The target was a replication initiation protein from unclassified Caudoviricetes: MTDKNYEKMSQKDVVKAHKMFEFFQTAPECWFYASNLAFMLDIKKDQHRTIRKYVQYLKTLDPKKYLITSIPGHKGYIYTFDPEIFAQSAKVMTHEYMELKRRADLDGQIELYLKGLEQ

The starting design was a 92-residue minibinder: MNEEAVEIALDFFRSNVPFLRRKGYSRKEAYRYLRNAIFKLAFLYFKFELKAEGKSDDEYEETLEATRELKKELTSLGLEEILDEAFDEDDD

Co-folded model of the target and the binder:
């Protein structure tokens, strides 16, 4: 969560997001680096964040049409009909979520402990 | 000559050859699939580029010529080395 405002989409963003999907449709089952997508779309700044924003925008519009995902840590983005790639992405994201939840729960336990001392 | 488009095409080829090999593509199948994908992507990229510069998009020949120039450059660079790196891993 590095930028809470990245969900806003200008009209230029919408046009570029749909051009991005045309690239994906031209080469299904292939990985695209975010920086290379950004270059093809004439995006010069905040390339990775902007490509992530565009992918999320498209998936929110129609998750059954915009079958795009990434696997955190490598390879960029893929437009694919292979459910195993989505399962692997979901598994990695679920693991990361559970790790964050564990850390938050521990801090919550410490908060309760400290408040109990005040009594 | 569009050096950045050539680099992107090489990146695309380099990143996807191992993936297709793991999916069971032969060397010839991976080359054919990715080469065709790159040419279609290049055509689409140049079409968008010419339109963004205010040039008419009804000039199909200009877009095709830019695509041919990229094809010529990639052929002269030889994609065989990238394929060899990905498929020769099994020789050992």

The binder's first helix lay along a target loop bearing Cys30, Trp31, Phe32 and Tyr33, and reached the helical residues Asn36 and Phe39. Its second helix covered target Phe23, Thr26, Ala27 and Met40. All structures and outcomes described here were computed, not measured.

## Trial 1

The variant combining p.Ile8Thr, p.Leu41Tyr, p.Tyr45Ile and p.Phe48Arg was predicted to hold the target far more weakly than the parent, the best design so far. Binder Ile8 had touched target Asn36 and Phe39, while the other three residues surrounded target Phe23. Reshaping this largely nonpolar face probably spoiled the fit, but the variant could not be placed reliably.

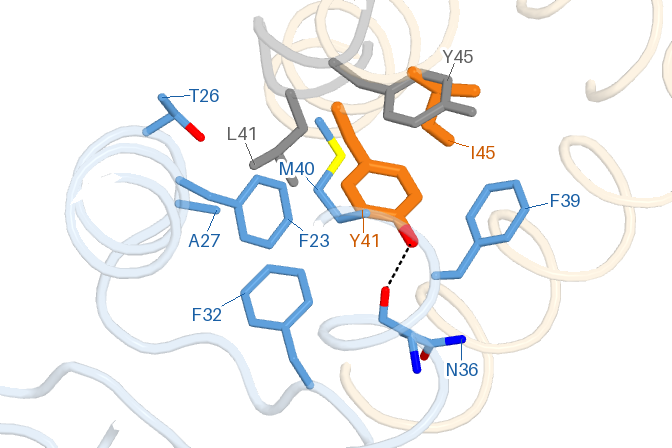
The p.Leu41Tyr and p.Tyr45Ile swaps near target Phe23 and Phe39, with old side chains gray, new ones orange and target residues blue. Here and below, any dashes link polar atoms that lie close in one sampled model; the text goes by what most predictions agree on, which may be fewer bonds.

## Trial 2

For p.Leu20Lys with p.Phe48Tyr, the forecast was much worse binding. Binder Leu20 had only grazed target Glu29, whereas Phe48 had rested against target Lys19, Glu22 and Phe23. No dependable complex emerged, leaving the cause unclear.

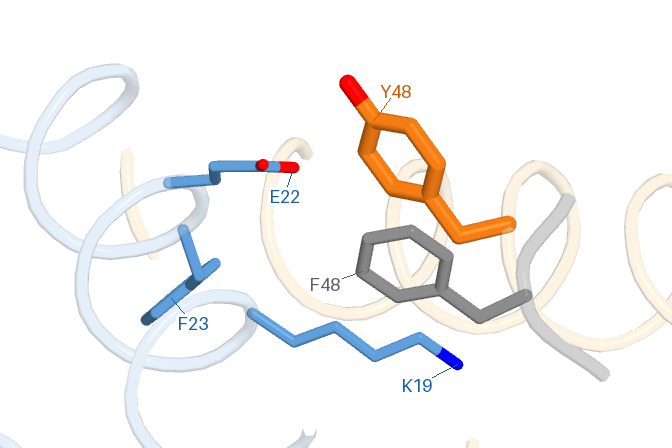
The p.Phe48Tyr swap beside target Lys19, Glu22 and Phe23.

## Trial 3

In the p.Ile8Leu and p.Phe12Tyr variant, the modelled interaction was greatly weakened. Binder Phe12 had nestled against target Ala27, Cys30 and Phe32, a nonpolar patch that might not suit an added hydroxyl. However, the new arrangement was uncertain, and neither swap was tested alone.

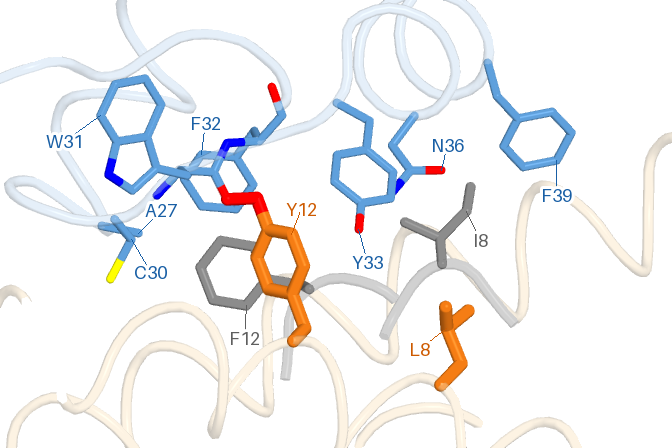
The p.Phe12Tyr and p.Ile8Leu swaps near target Cys30, Phe32 and Phe39.

## Trial 4

Introduced together, p.Ser15Asn and p.Leu20Tyr were a predicted improvement for binding. Binder Asn15 kept serine's contact with target Tyr33 and also reached target Lys75, hydrogen-bonding to its backbone. Binder Tyr20 lay against target Glu29 and Cys30 and bonded to the Glu29 backbone.

Longer side chains with polar tips apparently suited these loops, although binder Lys23 lost its salt bridge to target Glu29 and binder Tyr33 left target Cys30. This variant became the parent.

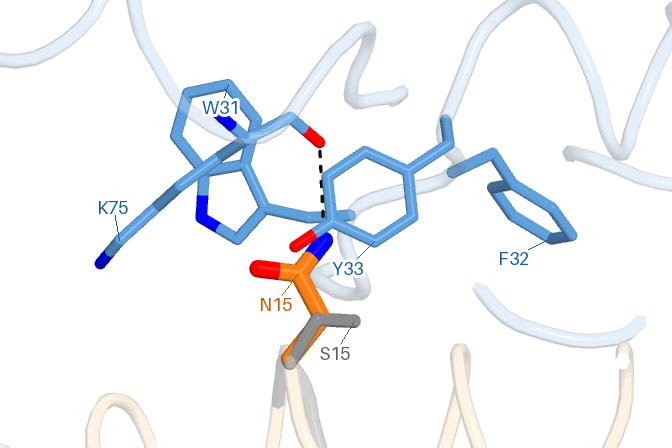
The p.Ser15Asn swap beside target Tyr33 and Lys75.

## Trial 5

With p.Lys40His, p.Leu41Ser, p.Tyr45Val and p.Phe48Tyr, the target was expected to be held far more weakly. Binder Leu41 had touched target Phe23, Thr26, Ala27 and Phe32, but serine offered only a hydrogen bond to Thr26. Binder Val45 retained target Met40 but lost Phe23 and Phe39. Binder His40 still met target Thr26, and Tyr48 bonded to target Glu22. The new hydrogen bonds seemingly could not repay the lost cover over aromatic rings.

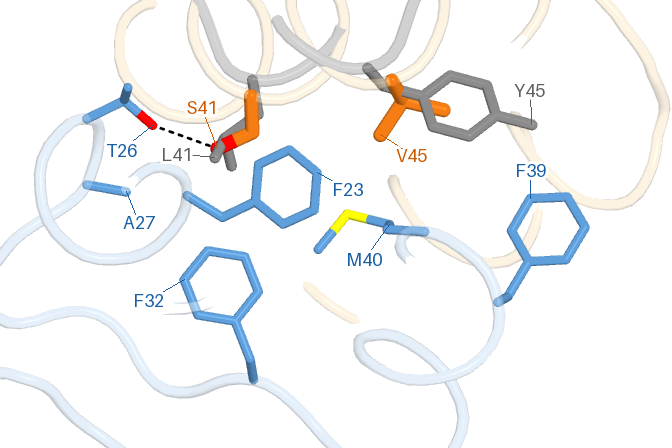
The p.Leu41Ser and p.Tyr45Val swaps near target Phe23, Thr26 and Met40.

## Trial 6

The verdict on p.Leu34Lys with p.Leu41Asp was much worse predicted binding. Binder Leu34 had scarcely reached target Cys30, whereas Leu41 had sat against target Phe23 and Phe32. Burying a carboxylate there would probably be costly, though no trustworthy complex was available to show it.

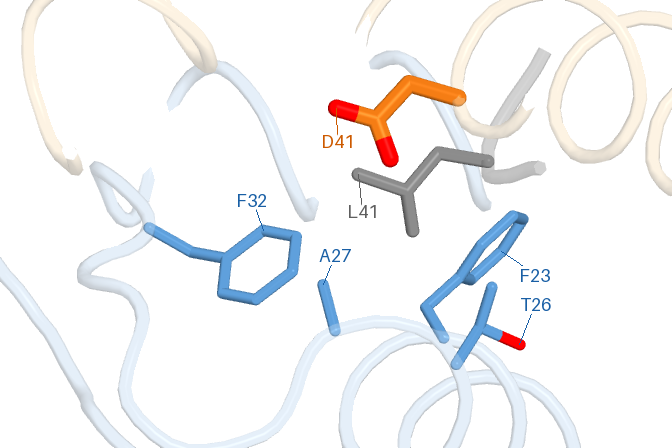
The p.Leu41Asp swap, overlaid on the parent's pose, near target Phe23 and Phe32.

## Trial 7

In the variant carrying p.Phe19Leu, p.Ala37Val, p.Leu41Glu and p.Tyr45Ser, the computed interaction was severely weakened. Its placement was uncertain, but charge at binder position 41 was again a suspect. So was the removal of the binder's rings at position 19, which had faced target Trp31, Ile78 and Ile85, and at position 45.

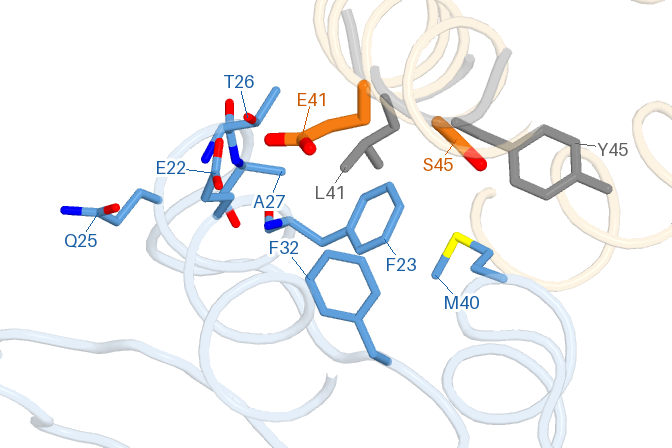
The p.Leu41Glu and p.Tyr45Ser swaps, overlaid on the parent's pose, near target Phe23, Phe32 and Met40.

## Trial 8

Made together, p.Ala5Phe and p.Glu59Val were roughly neutral for predicted binding. Binder Ala5 had brushed target Phe39, and the larger phenylalanine reached target Met40. Binder position 59 had no stable contact in either form. The added packing brought no evident gain, and the parent was retained.

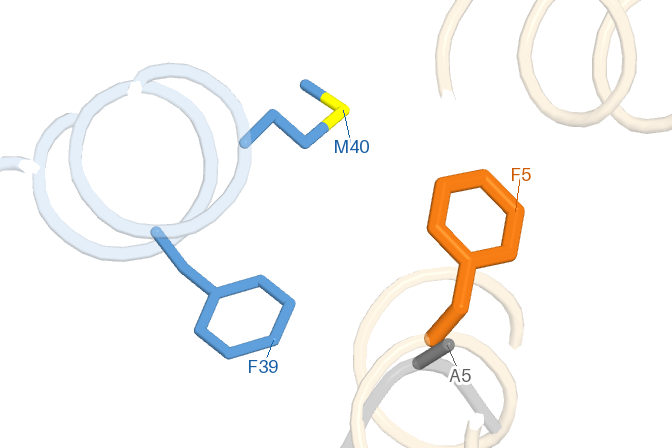
The p.Ala5Phe swap beside target Phe39 and Met40.

## Trial 9

A binder bearing p.Glu4Thr, p.Asp11Met, p.Phe12Trp and p.Tyr20Glu was predicted to grip the target far more weakly. Methionine could hardly reproduce binder Asp11's hydrogen bond to target Asn36, tryptophan might crowd target Cys30 and Phe32, and glutamate might repel target Glu29. Without a reliable structure, these remained possibilities.

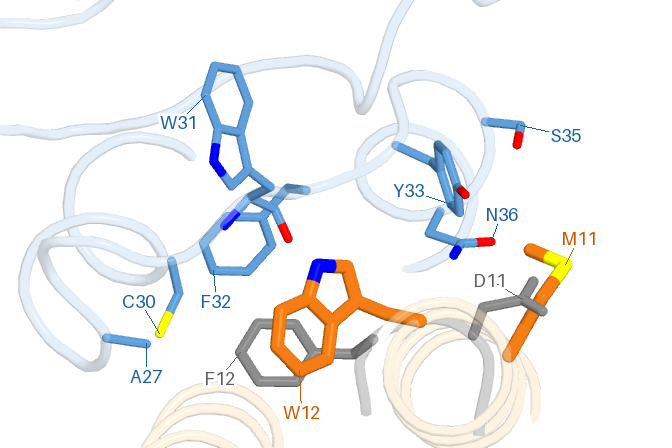
The p.Phe12Trp and p.Asp11Met swaps, overlaid on the parent's pose, near target Cys30, Phe32 and Asn36.

## Trial 10

For p.Ile8Gln with p.Tyr60Asp, the prediction was much poorer binding. Binder Gln8 lost isoleucine's contacts with target Asn36 and Phe39. Binder Tyr20 also left target Cys30, although Asn15 gained a hydrogen bond to target Tyr33. Position 60, in the binder's third helix, made no lasting target contact, but aspartate there might have disturbed the fold, so blame could not be assigned.

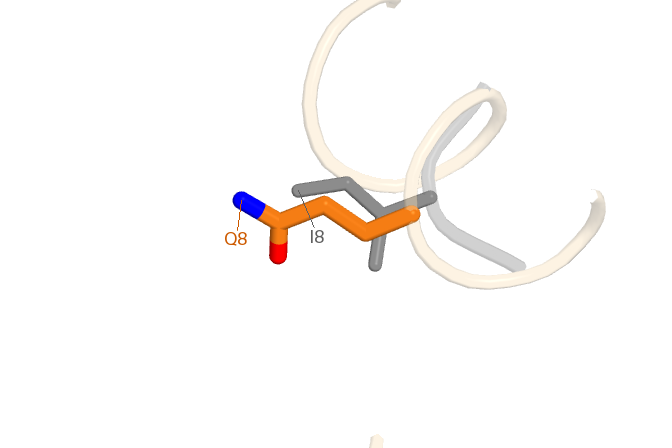
The p.Ile8Gln swap, with the old binder overlaid on the new pose.

## Trial 11

In the p.Phe12Trp and p.Tyr45Asn variant, the predicted interaction was sharply weakened, and no convincing arrangement was found. Tryptophan may have been too bulky beside target Cys30 and Phe32, or asparagine too small and polar to cover target Phe23, Phe39 and Met40.

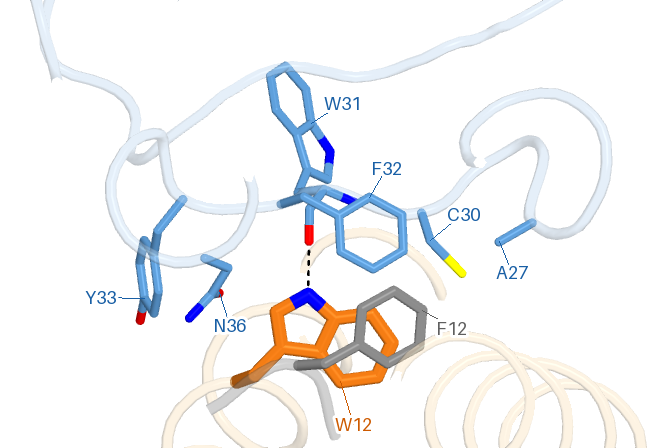
The p.Phe12Trp swap near target Ala27, Cys30 and Phe32.

## Trial 12

Introduced into the parent, p.Ala5Phe, p.Arg32Asp, p.Ala37Tyr and p.Phe87Trp improved computed binding. Binder Ala37 had hardly reached target Ala27, but tyrosine spread across target Thr26, Ala27, Pro28 and Cys30. Binder Phe5 and Ile8 both met target Met40, while binder positions 32 and 87 made no persistent contact. Binder Tyr20 stopped packing against target Glu29, and binder Tyr33 lost its bond to the target's Pro28 backbone.

Filling the space at position 37 was the most plausible benefit, especially as p.Ala5Phe had been part of a neutral pair, but it was not isolated. All four swaps passed into the new parent.

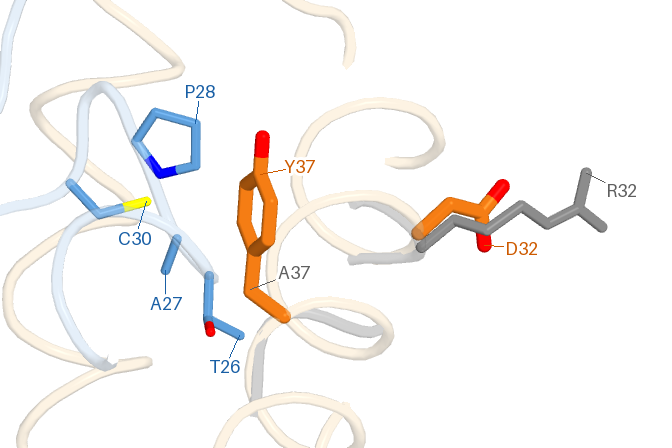
The p.Ala37Tyr and p.Arg32Asp swaps, with target Thr26, Ala27, Pro28 and Cys30.

## Trial 13

With p.Phe12Met, p.Tyr20Phe, p.Lys23Leu and p.Tyr37Val, a weaker hold on the target was predicted. Binder Met12 lost target Ala27, and Phe20, lacking a hydroxyl, lost the bond to the target's Glu29 backbone. Binder Val37 fell short of target Thr26 and Pro28, and Leu23 made no firm contact. Binder Tyr33 regained its bond to target Pro28, apparently too little to compensate.

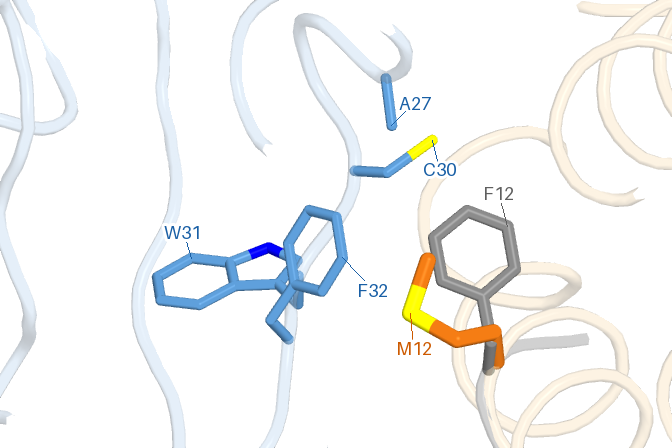
The p.Phe12Met swap near target Ala27, Cys30 and Phe32.

## Trial 14

The forecast for p.Glu4Arg, p.Ile8Pro, p.Phe48Leu and p.Asp91Leu was essentially unchanged binding. Binder Arg4 only skimmed target Phe39, Pro8 kept just that partner, Leu48 kept only target Phe23, and Leu91 lost target Lys75. The thinner contacts did not explain this tolerance, particularly since proline often disrupts helices. The parent stayed.

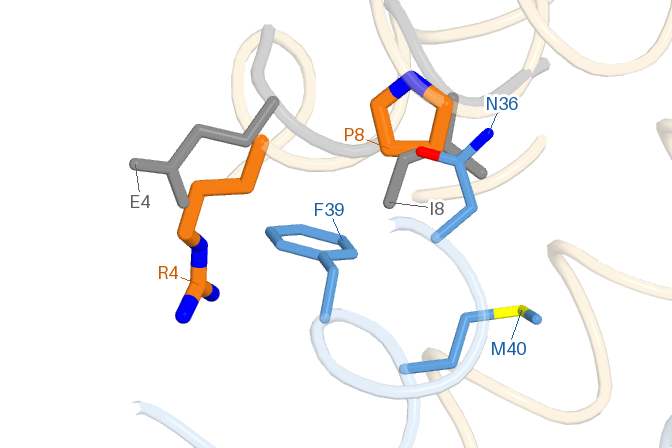
The p.Ile8Pro and p.Glu4Arg swaps near target Asn36, Phe39 and Met40.

## Trial 15

In the variant with p.Ile8Met, p.Asn16Gln, p.Lys23Tyr and p.Phe48Tyr, the modelled interaction was weakened. Binder Met8, Gln16 and Tyr48 kept their predecessors' partners, Tyr48 added a hydrogen bond to target Glu22, and binder Tyr23 found no stable partner. Among other shifts, binder Phe19 exchanged target Ile78 and Ile85 for His74. That loss of nonpolar packing may have mattered, since the swapped residues' own contacts explained little.

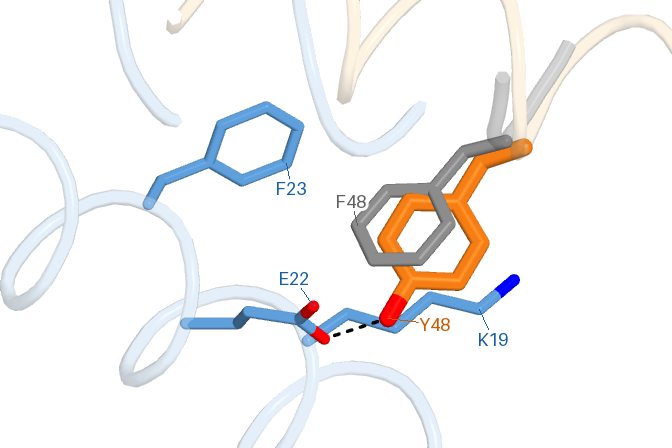
The p.Phe48Tyr swap beside target Lys19, Glu22 and Phe23.

## Trial 16

Together, p.Glu4Phe and p.Phe19Ile were a setback for predicted binding. Binder Phe4 still met target Phe39, but Ile19 touched only target Trp31, suggesting that it lacked the reach for Ile78 and Ile85. Binder Tyr20 also lost its bond to target Glu29, and Leu41 parted from target Ala27.

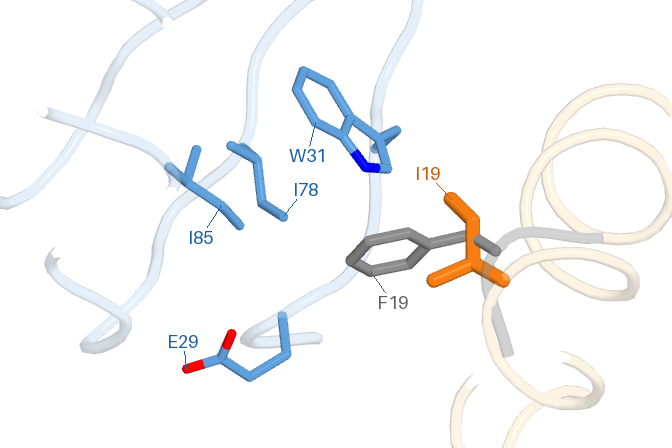
The p.Phe19Ile swap near target Trp31, Ile78 and Ile85.

## Trial 17

With p.Ile8Gln and p.Lys23Arg, the target was expected to be held about as tightly as before. Binder Gln8 kept target Phe39, lost Met40 and hydrogen-bonded to Asn36, which lost its bond to binder Asp11. Where lysine had only grazed target Glu29, binder Arg23 formed salt bridges with target Glu29 and Asp82. Gains and losses may have cancelled, and glutamine at position 8 was evidently tolerable in this setting. Neither swap was kept.

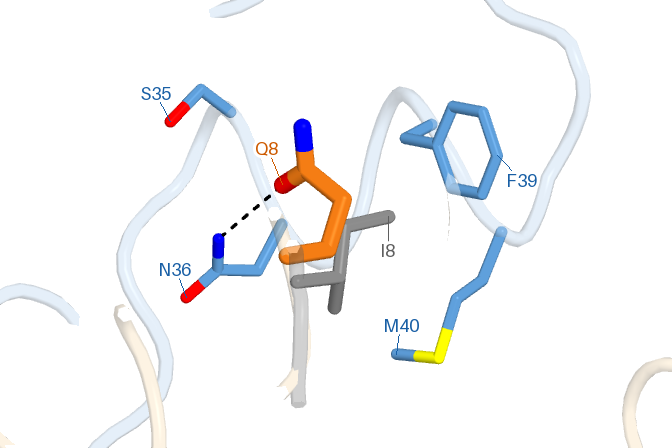
The p.Ile8Gln swap near target Asn36, Phe39 and Met40.

## The resulting design

The best design came from trial 12: MNEEFVEIALDFFRNNVPFYRRKGYSRKEAYDYLRNYIFKLAFLYFKFELKAEGKSDDEYEETLEATRELKKELTSLGLEEILDEAWDEDDD

It carried p.Ser15Asn and p.Leu20Tyr, followed by p.Ala5Phe, p.Arg32Asp, p.Ala37Tyr and p.Phe87Trp, and was predicted to bind better than the starting design.

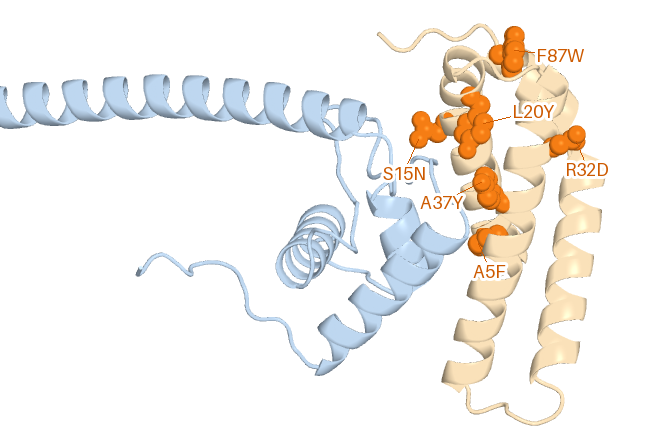
The final complex, with the target pale blue, the binder pale orange and side chains that differ from the start as orange spheres.

Because swaps always came in groups, preferences at single positions remained inferences. The predictions favored a hydrophobic centre, with binder Leu41 and Tyr45 over target Phe23, and binder Phe12 against target Cys30 and Phe32. Around it, they favored aromatic side chains with reach: binder Phe19 spanning target Trp31, Ile78 and Ile85, and binder Tyr37 covering target Thr26, Ala27, Pro28 and Cys30. Polar groups served well where they met loop backbone, as binder Asn16 and Tyr20 did at target Trp31 and Glu29.

Binder positions 4, 8 and 48 accepted some changes, although every variant with Tyr48 fared worse. The changes to avoid, on these predictions, were charged or small polar residues at position 41, smaller side chains at 19 and 45, and replacement of Phe12.